Scientist: The surface our nanobody covers is a helical face rich in charged residues, plus neighbouring loops, on a bacterial DUF721 domain-containing protein.

The target is: MATPPVNRRHHAVSLQQAAQESPTLARLTELARDSAERLEAVQPLIPEALRSAVKPGPIDATTWCLLVQSNAAAAKLRQLLPALAAHLRSQGWEISAVRLKVQINREP

The starting binder is: EVQLVESGGGLVQPGRSLTLSCAASGFTGIIEYMGWYRQAPGKQRELVAAIKGGRITYADSVKGRFTISRDNAKNSIYLQMNSLRPEDTALYYCAARQLYRSKKYWGQGTQVTVSS

A model of the two together, with the target as the first chain:
């Protein structure tokens, strides 16, 4: 006889779909990719000897953080930060500053 | 690879119309912002019209004469330019930015020249 309405289109999506389509998760994923692309763009300006000591870090508003594996690497990179920021602006990024955060190198 | 390709520029007489097109490719996520800018010789690049999240903005100098539209299926925007004036002469650039990213990508530009 009459069947209840099919409720497919009005049900919540699965928890997996909701998490995968979450604006918060999408935003974090894109920020991570943006940070990685910034590091890639500035690699030519970083001395080859320092490149392995640098990892992409968080983006906070218009500030971008680089993670550096030692205080020695940080000291050498600090003088380059204005040039890195200028290069990124020339490539289309809206960025006011690049900052360093030192992660103590516990590997050799 | 991200690409923005403009087309539709040319030489036209004052009072005539042109339609500019810009096709975007290579983006891995939602394109939140697309817009048209122009730069005349000796002047700074200025916004002409843009669409951000469905909202449209026009420069005062083009309101009522220019219309921006977007085809999301083709990742393309268009600029219908009516009642063209000599002061509209410029190199017209397409720009786009992906949602949650800060990098704005630019095309190479298409020249619009309005003269008798």
């Amino acid at each position: 006889m009459a069947t209840p309405p099919v409720n497919r289109r009005h049900h919540a999506v699965s928890l997996q779909q909701a998490a995968q389509e979450s604006p918060t998760l999408a935003r974090l994923t894109e920020l991570a990719r943006d940070s990685a692309e910034r590091l890639e763009a500035v690699q030519p300006l970083i001395p080859e000897a320092l490149r392995s000591a640098v990892k992409p870090g968080p983006i906070d508003a218009t500030t971008w953080c680089l993670l550096v594996q030692s205080n020695a690497a940080a000291a050498k990179l600090r003088q380059l930060l204005p040039a890195l920021a200028a290069h990124l602006r020339s490539q289309g990024w809206e960025i006011s500053a690049v900052r360093l955060k030192v992660q103590i190198n516990r590997e050799p | 690879e991200v690409q923005l390709v403009e087309s539709g520029g040319g030489l036209v007489q004052p009072g005539r119309s042109l339609t500019l097109s810009c096709a975007a490719s290579g983006f891995t996520g939602i394109i939140e912002y697309m817009g048209w800018y122009r730069q005349a010789p000796g002047k700074q690049r200025e916004l002409v019209a843009a669409i951000k999240g469905g909202r449209i903005t026009y420069a005062d100098s083009v309101k009522g004469r220019f219309t921006i539209s977007r085809d999301n299926a083709k990742n393309s925007i268009y600029l219908q330019m009516n009642s063209l004036r000599p002061e509209d002469t410029a190199l017209y650039y397409c720009a786009a930015r992906q949602l949650y990213r800060s990098k704005k990508y630019w095309g190479q530009g298409t020249q619009v020249t309005v003269s008798s």

Colleague: Every complex here is modelled, so structures and binding outcomes are predictions, not measurements. Numbering runs sequentially along each chain, without an antibody scheme.

The binder starts out using its CDR3 loop. Tyr100 rests on the target's helix, Arg101 forms salt bridges with target Glu30 and Glu37, and Ser102 hydrogen-bonds to target Asp34 and Arg38. Binder Lys103 lies against target Gly92 and Trp93, while Lys104 pairs backbones with that glycine.

Scientist: Does swapping the binder's serine 102 to tyrosine compromise recognition?

Colleague: No, predicted recognition is about the same. The ring settles against target Leu31, Ile59 and Ala61, and a backbone bond to Glu94 appears, but the Arg38 bond goes. These may cancel out, and serine stays.

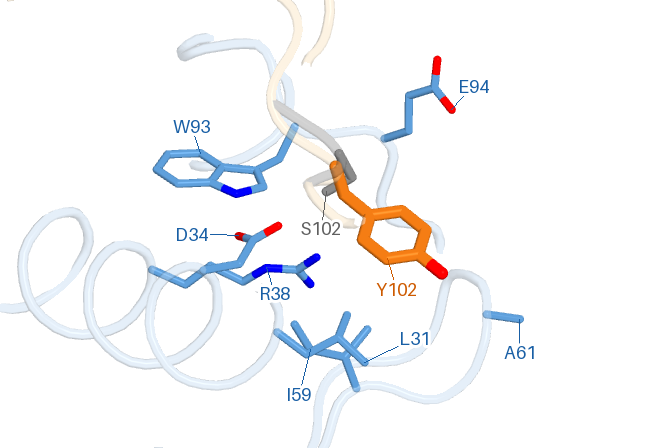
Serine 102 (gray) to tyrosine (orange), with target residues including Leu31, Arg38 and Ile59 in blue. In every panel, a dashed line is a polar contact in that particular model; the description keeps to bonds found in a majority of the models.

Scientist: Does tyrosine 100 to glutamine, with serine 102 to glycine, weaken or strengthen the association?

Colleague: It weakens it greatly in the prediction, leaving no reliable pose. Losing either the ring against the helix or the serine hydroxyl could be responsible.

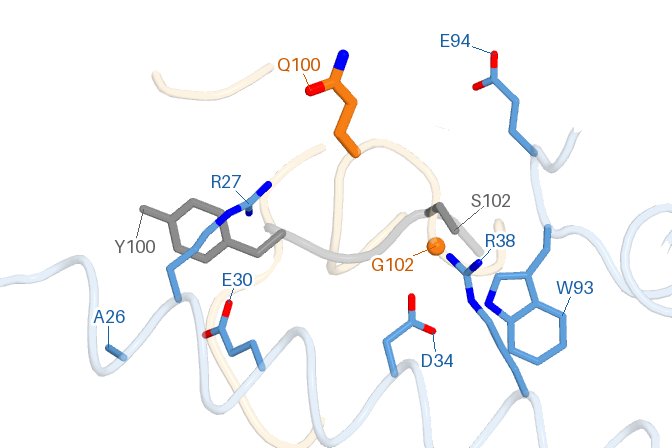
Tyrosine 100 to glutamine and serine 102 to glycine, near target Arg27, Glu30 and Arg38.

Scientist: Verdict on glutamine 98 to arginine with lysine 103 to arginine?

Colleague: Beneficial, as modelled. Glutamine only grazes target Glu30, whereas Arg98 forms a salt bridge with target Glu37. Arg103 keeps lysine's packing and adds a hydrogen bond to the target's Gly92 neighbour, Gln91, at its backbone. Either swap could help, and both enter the working design, our baseline for comparison.

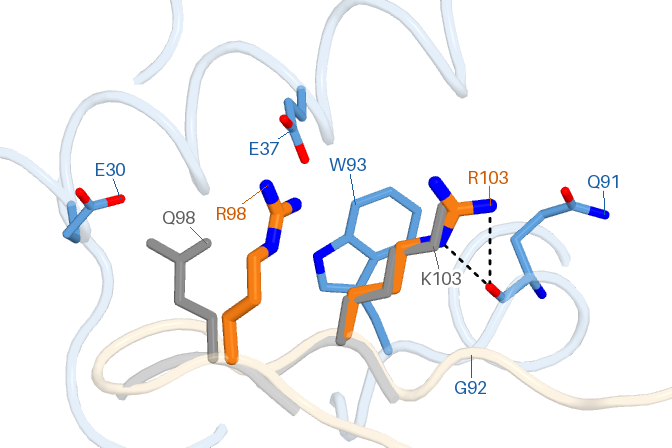
Glutamine 98 to arginine and lysine 103 to arginine, near target Glu37, Gln91 and Trp93.

Scientist: True or false: tyrosine 100 to tryptophan with arginine 103 to valine would boost affinity.

Colleague: False; predicted affinity falls sharply, and the binder's placement becomes uncertain. Valine cannot reproduce arginine's bond to target Gln91, and tryptophan may fit the helix poorly.

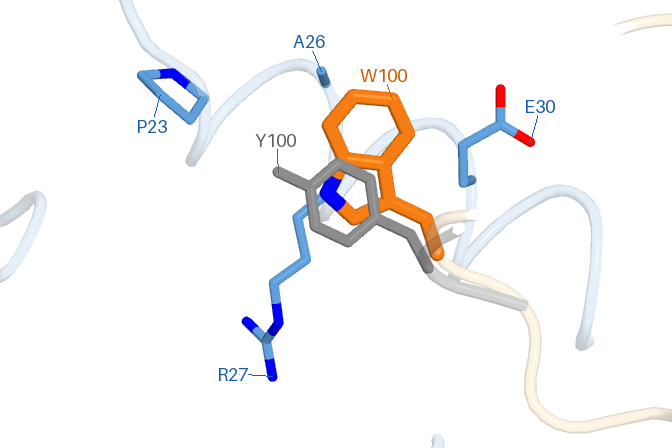
Tyrosine 100 to tryptophan, overlaid on the earlier pose near target Ala26, Arg27 and Glu30.

Scientist: Could arginine 101 to lysine weaken the interaction?

Colleague: Yes, a large weakening is predicted, with no dependable pose. The charge remains, so bridging target Glu30 and Glu37 probably needs arginine's reach and broad guanidinium group.

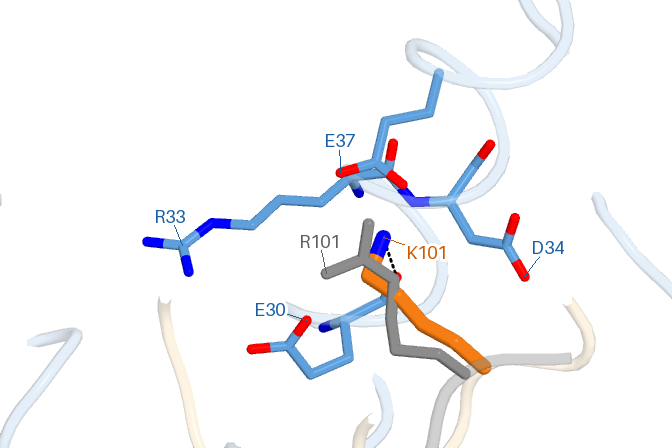
Arginine 101 to lysine, near target Glu30, Asp34 and Glu37.

Scientist: Does arginine 103 to isoleucine compromise recognition?

Colleague: Yes, severely, and no convincing complex is predicted. A short, branched hydrocarbon apparently cannot replace a side chain that both lies along target Trp93 and bonds to Gln91.

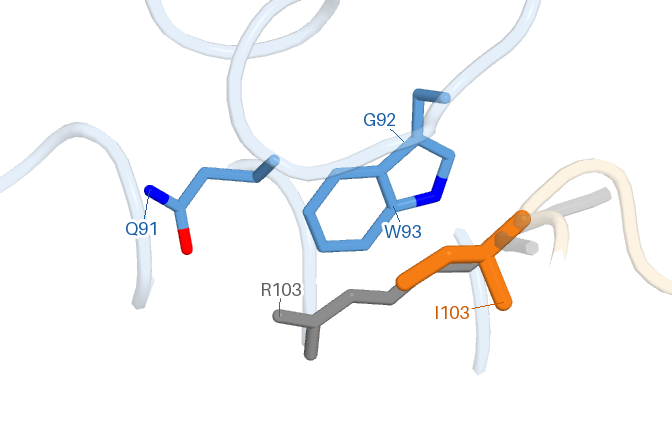
Arginine 103 to isoleucine, near target Gln91, Gly92 and Trp93.

Scientist: Does arginine 98 to asparagine, with arginine 101 to glycine, weaken or strengthen the association?

Colleague: It weakens the modelled association drastically, leaving the pose unresolved. Both charges paired with target Glu30 and Glu37 disappear, a plausible cause.

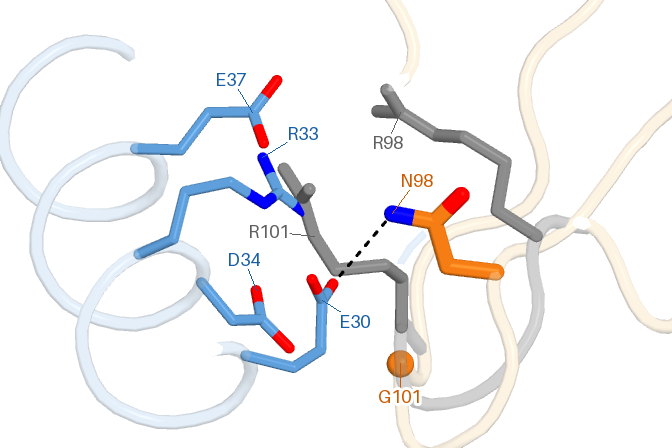
Arginine 98 to asparagine and arginine 101 to glycine, near target Glu30 and Glu37.

Scientist: Verdict on serine 102 to tryptophan?

Colleague: Strongly detrimental, by prediction. Tryptophan reaches target Ile59 and Ala61 but forfeits serine's side-chain bonds to Asp34 and Arg38. Since tyrosine is tolerated in the starting binder, the larger ring may simply fit less well.

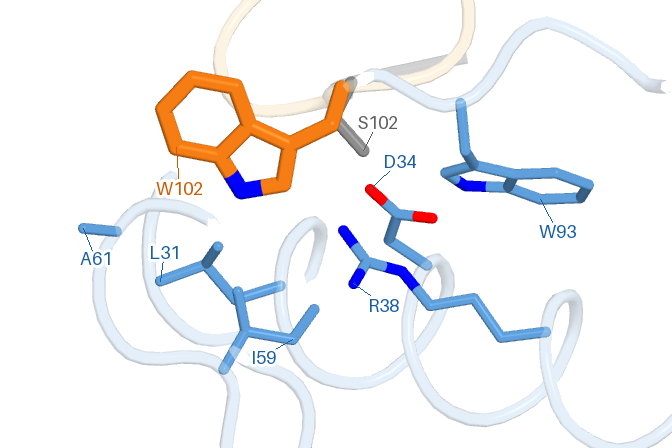
Serine 102 to tryptophan, near target Asp34, Arg38, Ile59 and Ala61.

Scientist: True or false: leucine 99 to asparagine would boost affinity.

Colleague: True, predicted affinity goes up. Leucine merely brushes target Glu30, while asparagine's amide hydrogen-bonds to Glu30 and Asp34, which likely suits this acidic patch. The pose also shifts: binder Tyr100 leaves the helix, and binder Thr28 bonds to target Arg33. Asn99 joins the working design.

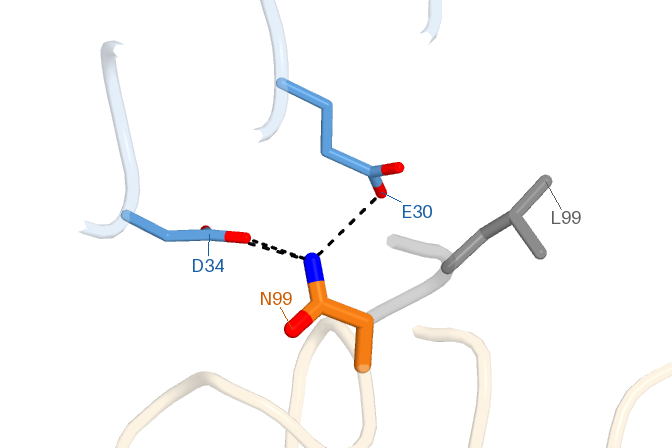
Leucine 99 to asparagine, near target Glu30 and Asp34.

Scientist: Could arginine 55 to lysine weaken the interaction?

Colleague: Unlikely; it is predicted to stay similar. Neither side chain at this CDR2 position makes lasting contact with the target, and arginine stays.

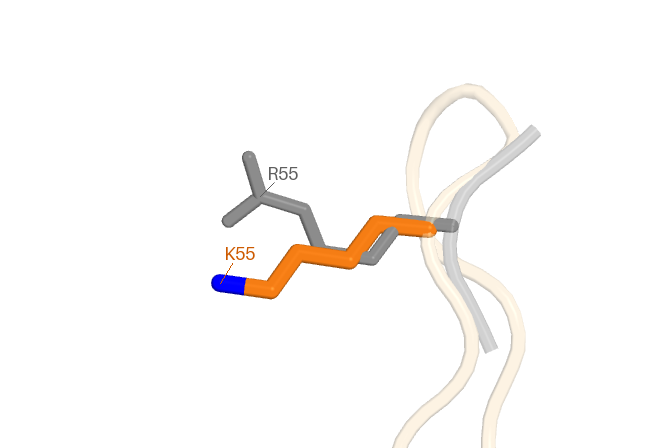
Arginine 55 to lysine, with no target residue close enough to draw.

Scientist: Does arginine 98 to serine compromise recognition?

Colleague: Yes, modelled recognition suffers badly, with no trustworthy pose. Arg98 now pairs with both target Asp34 and Glu37. Those bridges, which serine cannot make, seem to outweigh any repulsion from nearby target Arg33.

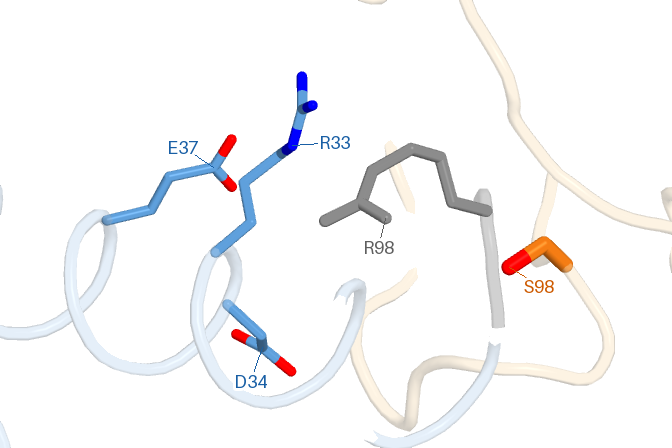
Arginine 98 to serine, near target Arg33, Asp34 and Glu37.

Scientist: Does arginine 98 to histidine, with serine 102 to leucine, weaken or strengthen the association?

Colleague: A large weakening is expected, and this design has no clear placement. Histidine, shorter and mostly neutral, probably cannot keep the salt bridges. Ser102 now only skims the target, though leucine's bulk could also hurt.

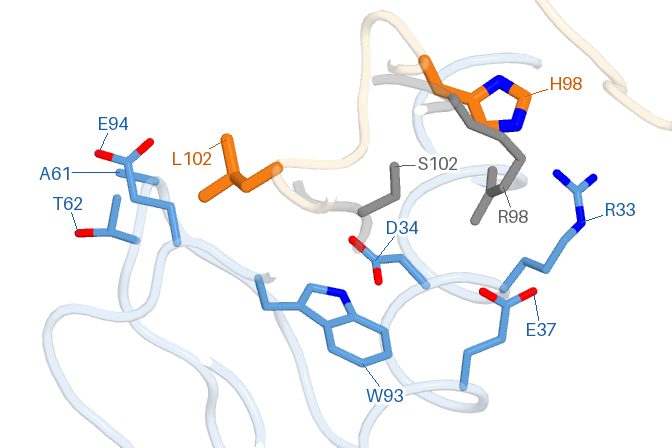
Arginine 98 to histidine and serine 102 to leucine, near target Asp34, Glu37 and Trp93.

Scientist: Verdict on asparagine 99 to serine?

Colleague: Very detrimental, as computed. Serine touches target Glu30 but seems too short for asparagine's hydrogen bonds. Its neighbours suffer too: Arg98 loses its bridge to target Asp34, and Arg101 its bridge to target Glu30.

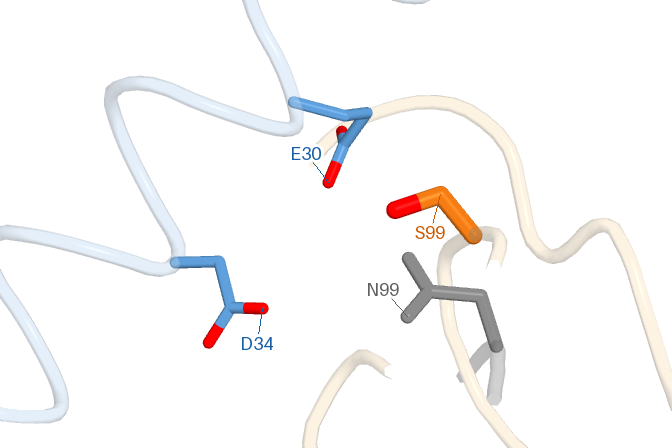
Asparagine 99 to serine, near target Glu30 and Asp34.

Scientist: True or false: lysine 104 to tyrosine would boost affinity.

Colleague: False; expected affinity drops steeply, and no credible pose emerges. Lysine bonds to target Gly92 through its backbone, which tyrosine also has, so the contacts don't explain this.

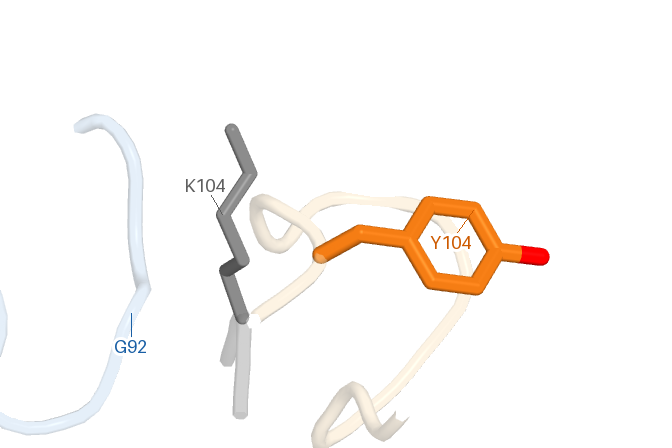
Lysine 104 to tyrosine, near target Gly92.

Scientist: Could threonine 28 to aspartate, with arginine 103 to glycine, weaken the interaction?

Colleague: Yes, greatly, according to the prediction, which leaves the pose in doubt. Glycine removes the side chain lying along target Gln91 to Trp93, and aspartate may disturb threonine's bonds to target Arg33. Their effects can't be separated.

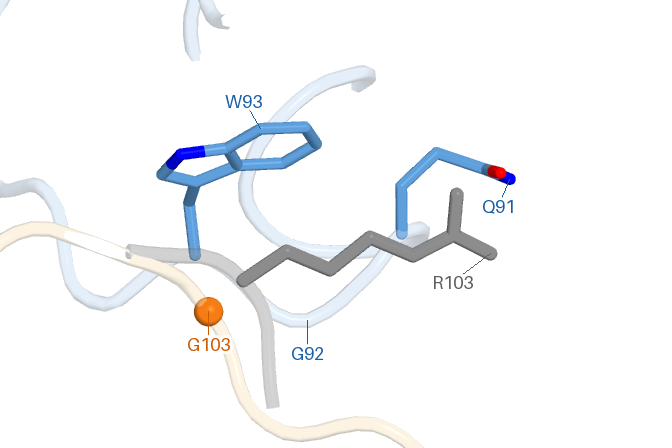
Arginine 103 to glycine, overlaid on the earlier pose near target Gln91, Gly92 and Trp93.

Scientist: Does arginine 101 to lysine, with serine 102 to methionine, compromise recognition?

Colleague: Yes, predicted recognition is much poorer, with no settled pose. Arg101 now bridges target Glu30 and Asp34 and lies against Leu31 and Ile59. Lysine alone is damaging in the earlier design, so it may suffice here, and methionine offers no rescue.

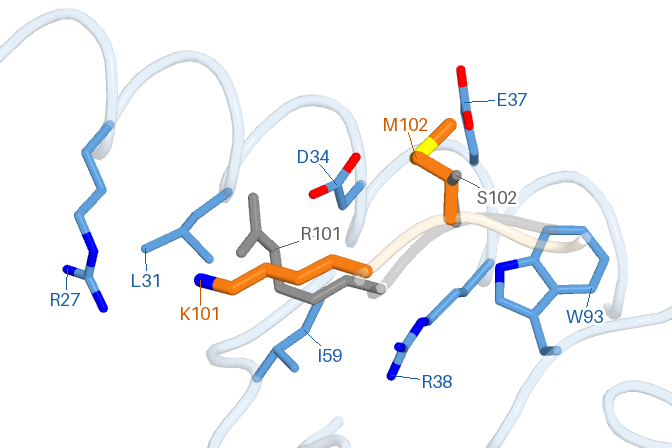
Arginine 101 to lysine and serine 102 to methionine, overlaid on the earlier pose near target Leu31, Asp34 and Ile59.

Scientist: Does arginine 98 to methionine, with asparagine 99 to tyrosine, weaken or strengthen the association?

Colleague: It weakens it heavily in the model. Both positions lose their bonds to the target's acidic residues, and the pose shifts. Binder Tyr100 returns to the helix while Thr28 lets go of target Arg33. The regained packing apparently cannot repay the lost polar contacts.

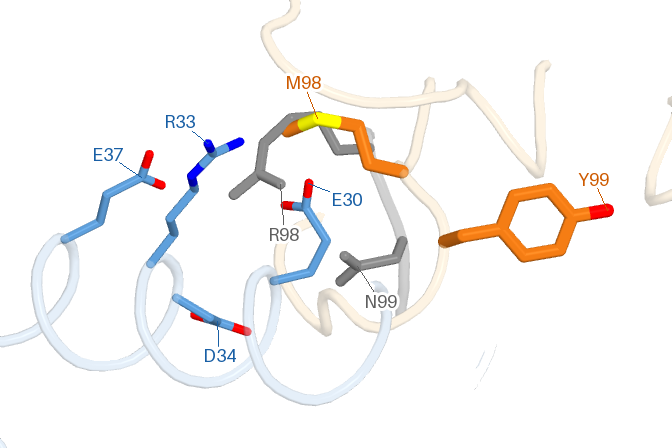
Arginine 98 to methionine and asparagine 99 to tyrosine, near target Glu30, Asp34 and Glu37.

Scientist: Verdict on the binder's tyrosine 33 to glutamate?

Colleague: Beneficial, by prediction, so it enters the working design. Neither residue holds a steady contact with the target, which leaves this CDR1 gain unexplained.

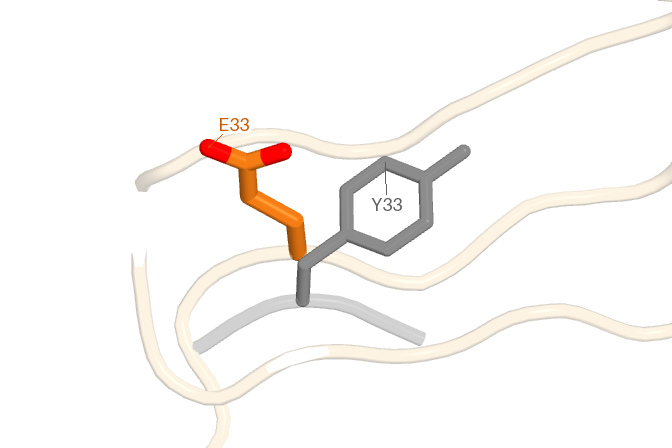
Binder tyrosine 33 to glutamate, with no target residue close enough to draw.

Scientist: Which design is best overall?

Colleague: The one combining tyrosine 33 to glutamate, glutamine 98 to arginine, leucine 99 to asparagine and lysine 103 to arginine. It is predicted to be far better than the start, with a confidently modelled interface.

Its sequence is: EVQLVESGGGLVQPGRSLTLSCAASGFTGIIEEMGWYRQAPGKQRELVAAIKGGRITYADSVKGRFTISRDNAKNSIYLQMNSLRPEDTALYYCAARRNYRSRKYWGQGTQVTVSS

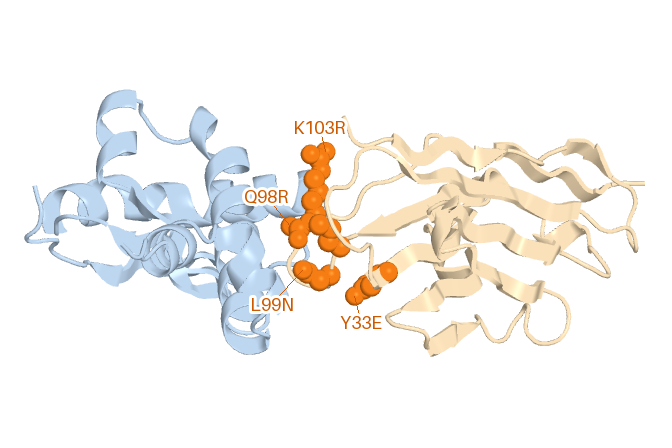
The final complex, with the target pale blue, the binder pale orange and the changed side chains as orange spheres.

Scientist: So what does this target want from a binder?

Colleague: The predictions favor positive charges and hydrogen-bond donors facing target Glu30, Asp34 and Glu37: arginines at binder positions 98 and 101, and asparagine at 99. Along the target's Gln91 to Glu94 loop, they favor binder Arg103 for packing and hydrogen bonding and Lys104 at the backbone pairing, with Arg97 adding a salt bridge. Binder Thr28 holds target Arg33, and binder Glu33 is favored without steady contact.

They argue against shortening or neutralizing arginines 98, 101 and 103, and even against lysine at 101. Serine at 99, tryptophan at 102 and tyrosine at 104 are also disfavored. On this surface, polar groups with enough reach appear to count for more than added hydrophobic bulk.